The starting design was a 124-residue nanobody, modelled against a PF05258 family protein from Leptospira borgpetersenii. It sat on a largely hydrophobic, helical surface, with the end of CDR3 running alongside the target's N-terminal stretch.

Target sequence: MKEDLIPSKKIETSEFNVILSQMGITEDNLRERIFVHTLRNRWKEIVGPVFASHSEIDSIRSNRLRILVSHNAYKQELLFLQNRIIRESVRFVGKGIVRSIEISIGKLTTFYSPVLPETKEKKA

Starting design: QVKLEESGGGSVQTGGSLRLTCAASGRTSDLFFVGWFRQAPGKEREFVSGILPKFGLTGYADSVKGRFTISRDNAKNTVDLQMNSLKPEDTAIYYCAAATFKNINVKFTARAYWGQGTQVTVSS

Co-folded model of the target and the binder:
């Protein structure tokens, strides 16, 4: 009996949307997560190794790419790169997904943190 | 390519438990979806539970919510379905399915892989 993986077949987006709906996941929520994931995987290519080690993509909201940086100095320099970040994003996720960037200073979840993380107070 | 092997099926009485395991091998780093489907005699295959490993999102069919739990073991490349409080209507062949993903023009094109199936029988 030969090993035949005939079950390997192409699934169109509409078929997958039915499964996602059964999981309680909207297409828009999943698309946003895929775009963020795609840009995170390319982040070093987009901003270079120095900025990639001191920043991370947080989310995409209302066509704004939200970026966390570890220090205010990186915020100013990444703002100068805004047009490059937007242009490069088109190559990976398409037009209109990222129209501007929004930069906040905060705790990075990656392996690099230039200062001890602040303790986040649990809200009541 | 991705190869899936199911295990853990068998016969139990109503109210019993079984744990199904889906072991994935091959190019598992591209897995976008792993889940369980079932088919009872004379019925169409239906979604049971799934996980999006890259995002940690899980979902369940209404008929199994609260009774079944899906989980992933990244170290072993397995996805488990813990089935508790089993009922006769859960009797079916259970199939593991996986999909890899390609983003084309912000649409998903996925390739599906299926296991051979494992029988679950729940007696009165």
């Amino acid at each position: 009996m030969k090993e035949d993986l005939i079950p390997s077949k192409k699934i169109e987006t509409s078929e997958f949307n039915v499964i996602l709906s059964q999981m309680g996941i909207t297409e828009d929520n999943l698309r946003e997560r895929i775009f963020v994931h795609t840009l995170r995987n390319r982040w070093k290519e987009i901003v270079g190794p120095v900025f990639a080690s001191h920043s991370e993509i947080d989310s995409i909201r209302s066509n704004r790419l939200r970026i966390l940086v570890s220090h205010n100095a990186y915020k100013q320099e990444l703002l100068f790169l805004q047009n490059r970040i937007i242009r490069e994003s088109v190559r990976f996720v398409g037009k209109g997904i990222v129209r501007s960037i929004e930069i906040s200073i905060g705790k990075l979840t990656t392996f690099y943190s230039p200062v001890l993380p602040e303790t986040k107070e649990k809200k009541a | 390519q991705v190869k899936l092997e199911e295990s853990g099926g068998g016969s139990v009485q109503t109210g019993g438990s079984l744990r199904l395991t889906c072991a994935a091998s091959g190019r598992t780093s591209d897995l976008f979806f792993v889940g369980w489907f079932r088919q009872a005699p004379g019925k169409e295959r239906e979604f049971v539970s799934g996980i999006l490993p890259k995002f940690g999102l899980t979902g369940y069919a209404d008929s199994v919510k609260g009774r079944f739990t899906i989980s992933r073991d990244n170290a072993k490349n397995t996805v488990d379905l813990q089935m508790n409080s089993l009922k006769p209507e859960d009797t079916a062949i259970y199939y593991c399915a996986a999909a890899t993903f390609k983003n084309i023009n912000v649409k998903f094109t996925a390739r599906a892989y299926w296991g051979q199936g494992t029988q679950v029988t729940v007696s009165s």

Numbering is sequential along each chain, not by an antibody scheme. Binder F32, F55, F101 and F108 gathered around target I34, while binder F33, F37 and F47 covered target I19. Binder F108, A110 and A112 made backbone hydrogen bonds to target T13, I11 and K9, respectively. Every structure and effect on binding described here came from computation, not experiment.

In trial 1, with F32W in place in CDR1, the target was predicted to be engaged far better than by the starting design. The phenylalanine had touched target F16, L30 and I34, whereas the tryptophan kept I34 and reached H37. The pose shifted: binder F101 picked up target F16 and L30, binder L52 traded target I25 for M23, and binder F47 and L57 lost target M23 and I25, respectively. The larger ring probably helped through both its reach and this repacking. F32W was carried forward.

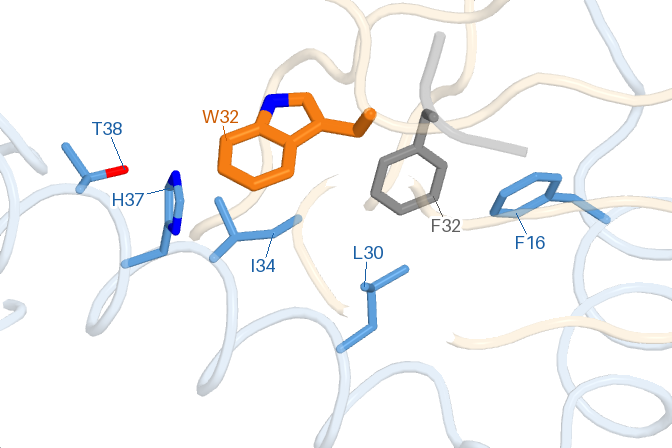
F32W near target F16, L30, I34 and H37, with the old side chain gray, the new one orange and target residues blue. Here and below, any dashes link polar atoms that lie close in one sampled model; a bond that most other predictions lack is treated as absent in the text.

Trial 2 looked at N105L in CDR3, which impaired predicted binding. Like the asparagine, the leucine lay against target F35, and it added V93. However, binder I104 lost its packing against target R31, and binder A110 lost target F16. The extra hydrophobic contact may have come at the expense of the rest of the loop. The mutation was dropped.

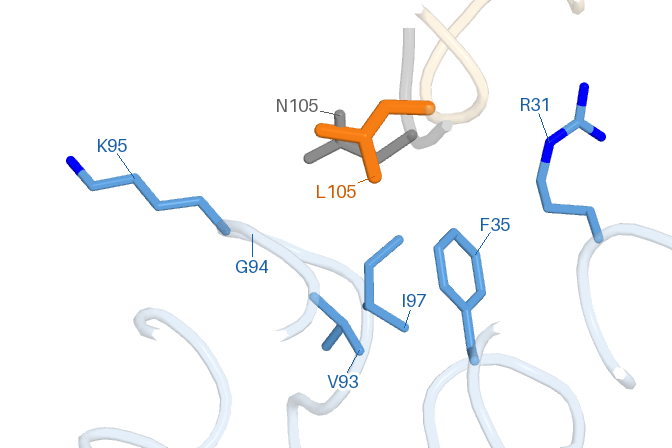
N105L with target R31, F35, V93 and I97.

In trial 3, W32L fell far short of the running best in predicted binding. The leucine touched target L30 and I34 but not H37, and the pose moved. Binder L57 and R111 gained target I25 and S8, while binder L52, F101 and A110 lost target M23, L30 and F16, respectively. This reversed part of the repacking seen with tryptophan, suggesting that hydrophobicity alone was not enough here. W32 stayed.

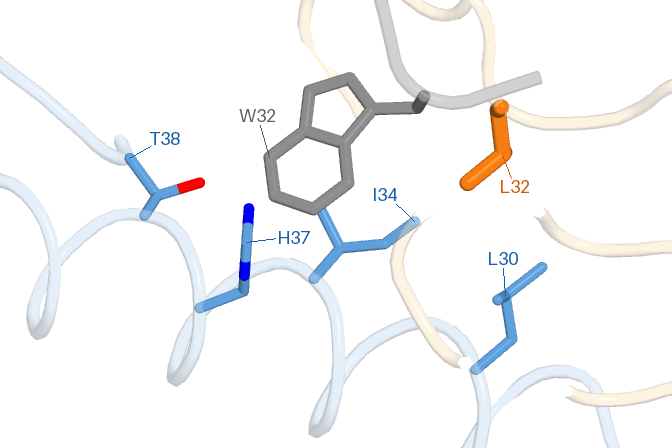
W32L with target L30, I34, H37 and T38.

When it came to A110L in CDR3, in trial 4, predicted binding got better. The alanine had touched target F16 and made a backbone hydrogen bond with I11. The leucine packed against both residues, although that bond was no longer seen, and binder L57 regained target I25. A larger nonpolar side chain presumably filled this hydrophobic spot more completely than a methyl group. F32W/A110L became the running best.

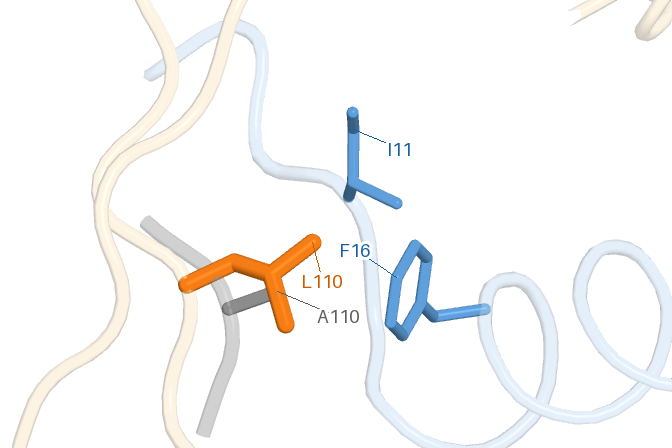
A110L with target I11 and F16.

When introduced into CDR3 in trial 5, F108P greatly impaired predicted binding. The phenylalanine had spanned target E27, L30, R31 and I34, with a backbone hydrogen bond to T13. Proline only grazed R31, and binder N105 came away from target F35. Proline has no aromatic ring or backbone NH and restricts loop shape, and the trial could not separate these possible causes. F108 was kept.

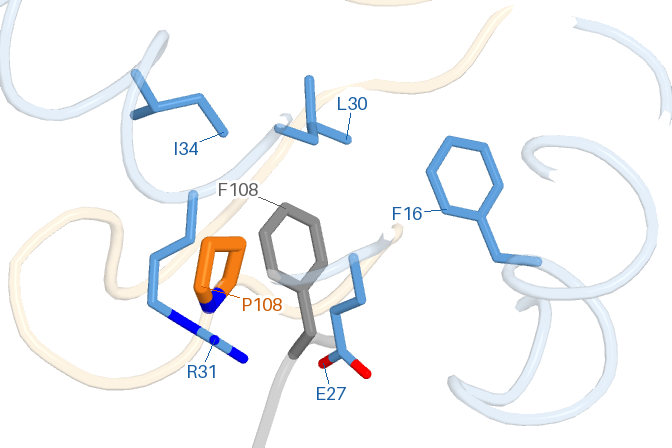
F108P with target F16, E27, L30, R31 and I34.

In trial 6, with W32L in place, this time alongside L110, the target was predicted to be engaged worse than by the running best. Leucine again exchanged target H37 for L30 while keeping I34. No contacts changed elsewhere, which pointed more directly to the value of the tryptophan's own packing. W32 was retained.

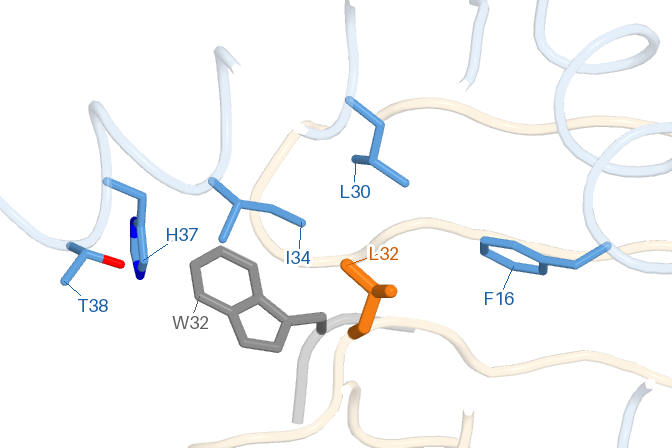
W32L with target F16, L30, I34 and H37.

Trial 7 examined F101Y in CDR3, which severely impaired predicted binding. The phenylalanine had contacted target F16, L30 and I34, but tyrosine kept only I34. Binder N105 also lost target F35, and binder F108 lost its hydrogen bond to target T13. The added hydroxyl was probably hard to accommodate among closely packed nonpolar groups, so that the loop was disturbed. The mutation was discarded.

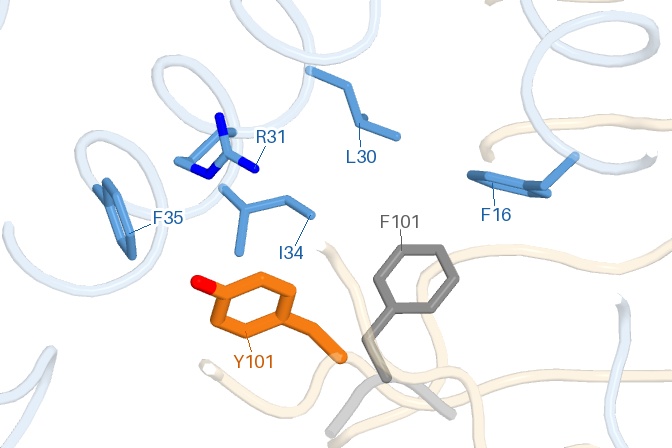
F101Y with target F16, L30, R31, I34 and F35.

In trial 8, L57D in CDR2 roughly matched the running best in predicted binding. The leucine had rested against target I25 and R33, while the aspartate formed a salt bridge with R33. Arginine offers both an aliphatic stem and a charged tip, so the ion pair may have made up for the lost packing. L57 remained.

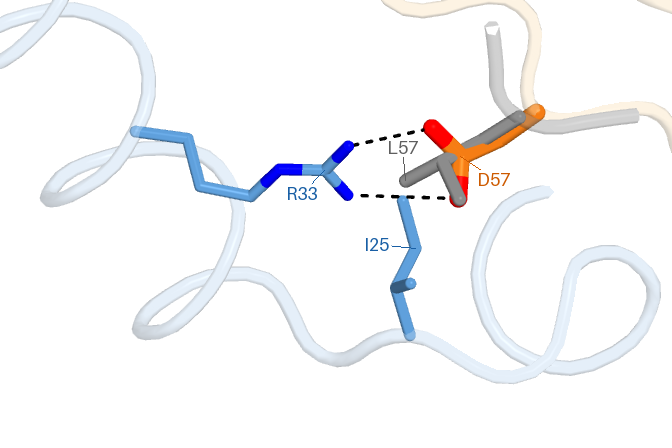
L57D with target I25 and R33.

As for F33E in CDR1, in trial 9, predicted binding got far worse. The phenylalanine had covered target F16, I19 and M23. The variant could not be placed on the target with confidence, so its contacts were unknown. A likely reason was the cost of replacing a ring with a charge against a patch that had no complementary charge. F33 stayed.

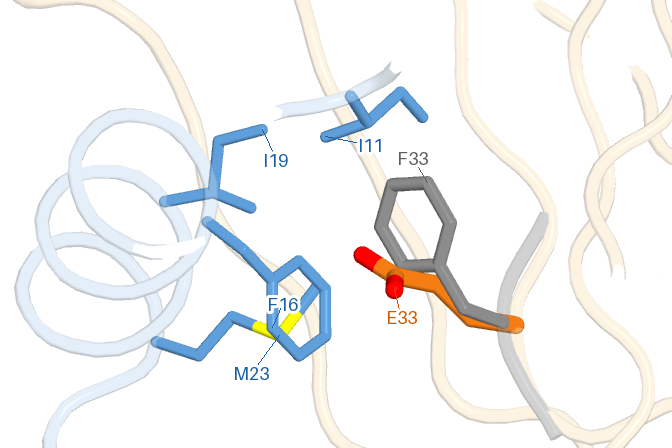
F33E, overlaid on the earlier design's pose, with target I11, F16, I19 and M23.

Introduced into CDR3 in trial 10, I104K impaired predicted binding. The isoleucine had nestled against target R31, I34 and F35 and made a backbone hydrogen bond to R31. Lysine only brushed F35, and the binder also lost N105's contact with target F35 and F108's bond to target T13. A flexible, positive side chain probably suited this partly nonpolar site poorly, especially next to an arginine. It was not kept.

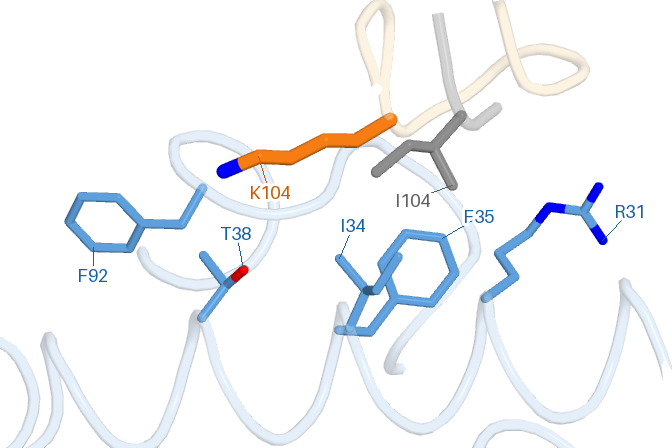
I104K with target R31, I34, F35 and T38.

In trial 11, with G50R in place in CDR2, the target was predicted to be engaged far worse than by the running best. Glycine and arginine each made only marginal contact with target M23, but the variant adopted a different pose. That contact did not explain the result, although the original arrangement may have lacked room for a long, charged side chain. G50 was retained.

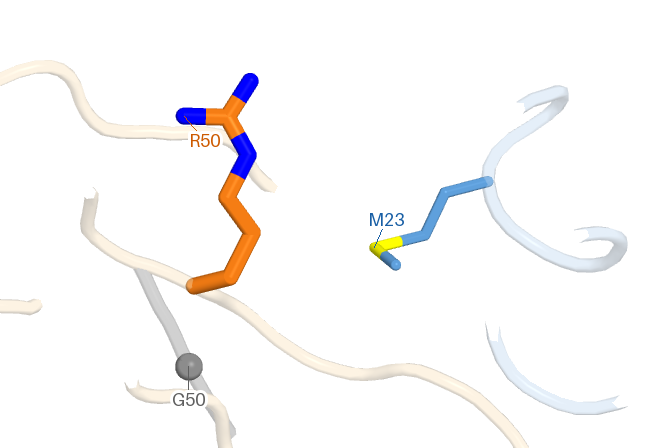
G50R with target M23.

Trial 12 looked at N105V, which left predicted binding about the same. The valine gave up the asparagine's contact with target F35 and made a backbone hydrogen bond to R31, while binder F108 gained target F16. These changes may have balanced out. Neither nonpolar replacement at this position had brought a gain, and N105 stayed.

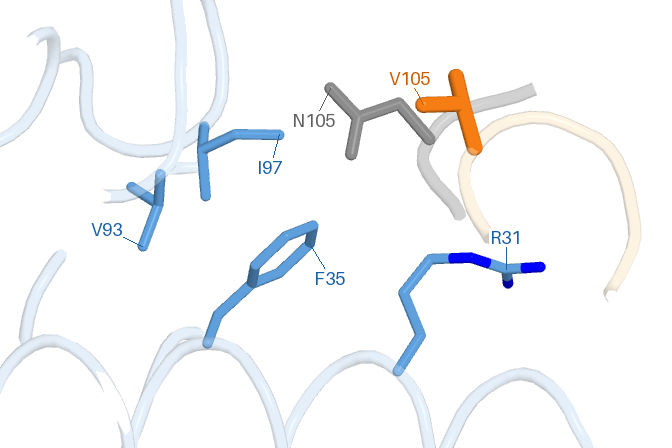
N105V with target R31, F35, V93 and I97.

In trial 13, L52W in CDR2 fell far below the running best in predicted binding. The leucine had packed against target M23, and the tryptophan variant gave no reliable pose from which to read contacts. The bulky indole may have been too large for the space beside M23. L52 was kept.

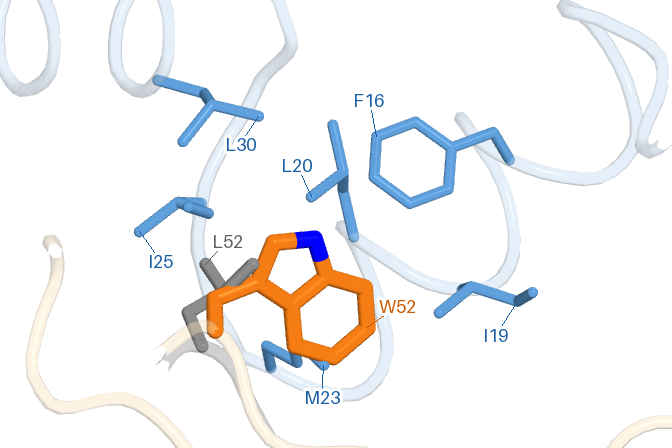
L52W, overlaid on the earlier design's pose, with target F16, I19, L20, M23, I25 and L30.

When it came to L110I, in trial 14, predicted binding stayed about where it was. Isoleucine kept the contact with target F16 but lost the one with I11. Since the two isomers performed alike, nonpolar bulk beside F16 seemed to matter more than exact branching or touching I11. L110 remained.

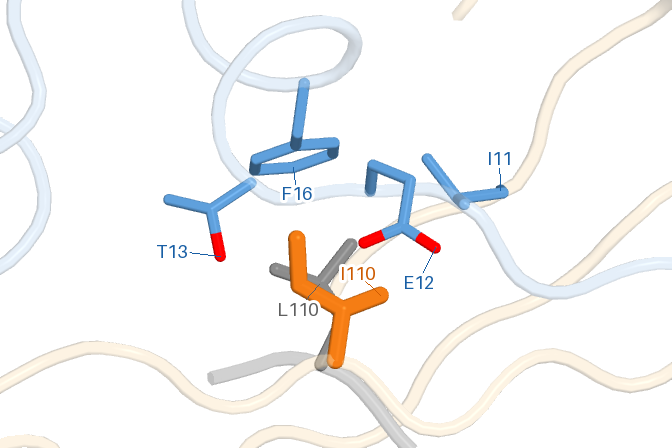
L110I with target I11, E12, T13 and F16.

When introduced in trial 15, W32H impaired predicted binding. Histidine lost target H37 and barely reached I34. Binder F33 traded target F16 for I11, binder F37 traded target I19 for E15, binder F47 gained target V18, and binder F108 lost its bond to target T13. The smaller, more polar ring apparently could not stand in for the indole, and W32 stayed.

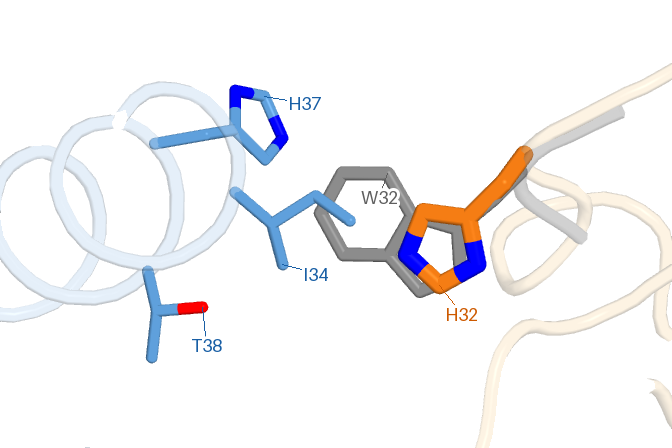
W32H with target I34, H37 and T38.

The best design overall was F32W/A110L. It was predicted to bind far better than the starting design, with moderate confidence in the modelled interface.

Final design: QVKLEESGGGSVQTGGSLRLTCAASGRTSDLWFVGWFRQAPGKEREFVSGILPKFGLTGYADSVKGRFTISRDNAKNTVDLQMNSLKPEDTAIYYCAAATFKNINVKFTLRAYWGQGTQVTVSS

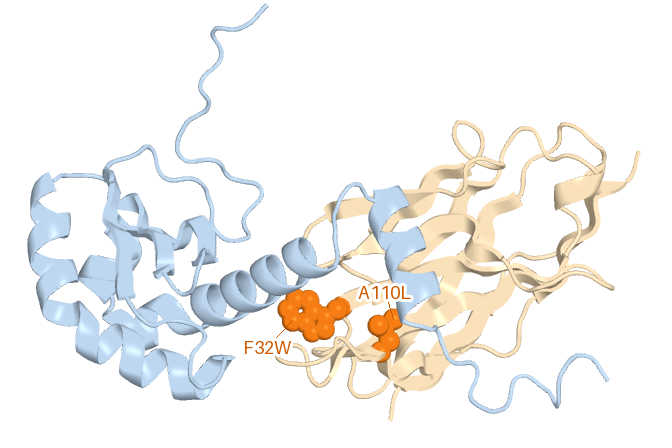
The final complex, with the target pale blue, the binder pale orange and the side chains that differ from the start as orange spheres.

For this target, the predictions favored close hydrophobic packing over F16, I19, M23, L30 and I34. On the binder, that meant tryptophan at 32 reaching target H37, phenylalanines at 33, 101 and 108, isoleucine at 104, and leucine or isoleucine at 110 beside target F16. Binder F55 and framework residues F37, F47, R45 and W114 also contributed contacts, including a salt bridge from R45 to target E15, but were not varied. Binder position 57 tolerated leucine or aspartate opposite target R33, and position 105 tolerated asparagine or valine, though leucine fared worse.

The predictions argued against smaller side chains at binder position 32, the charges tried at 33, 50 and 104, tryptophan at 52, a hydroxyl on the ring at 101, and proline at 108. They favored adding bulk only where the target appeared to leave room, while preserving CDR3's contacts with target T13 and R31.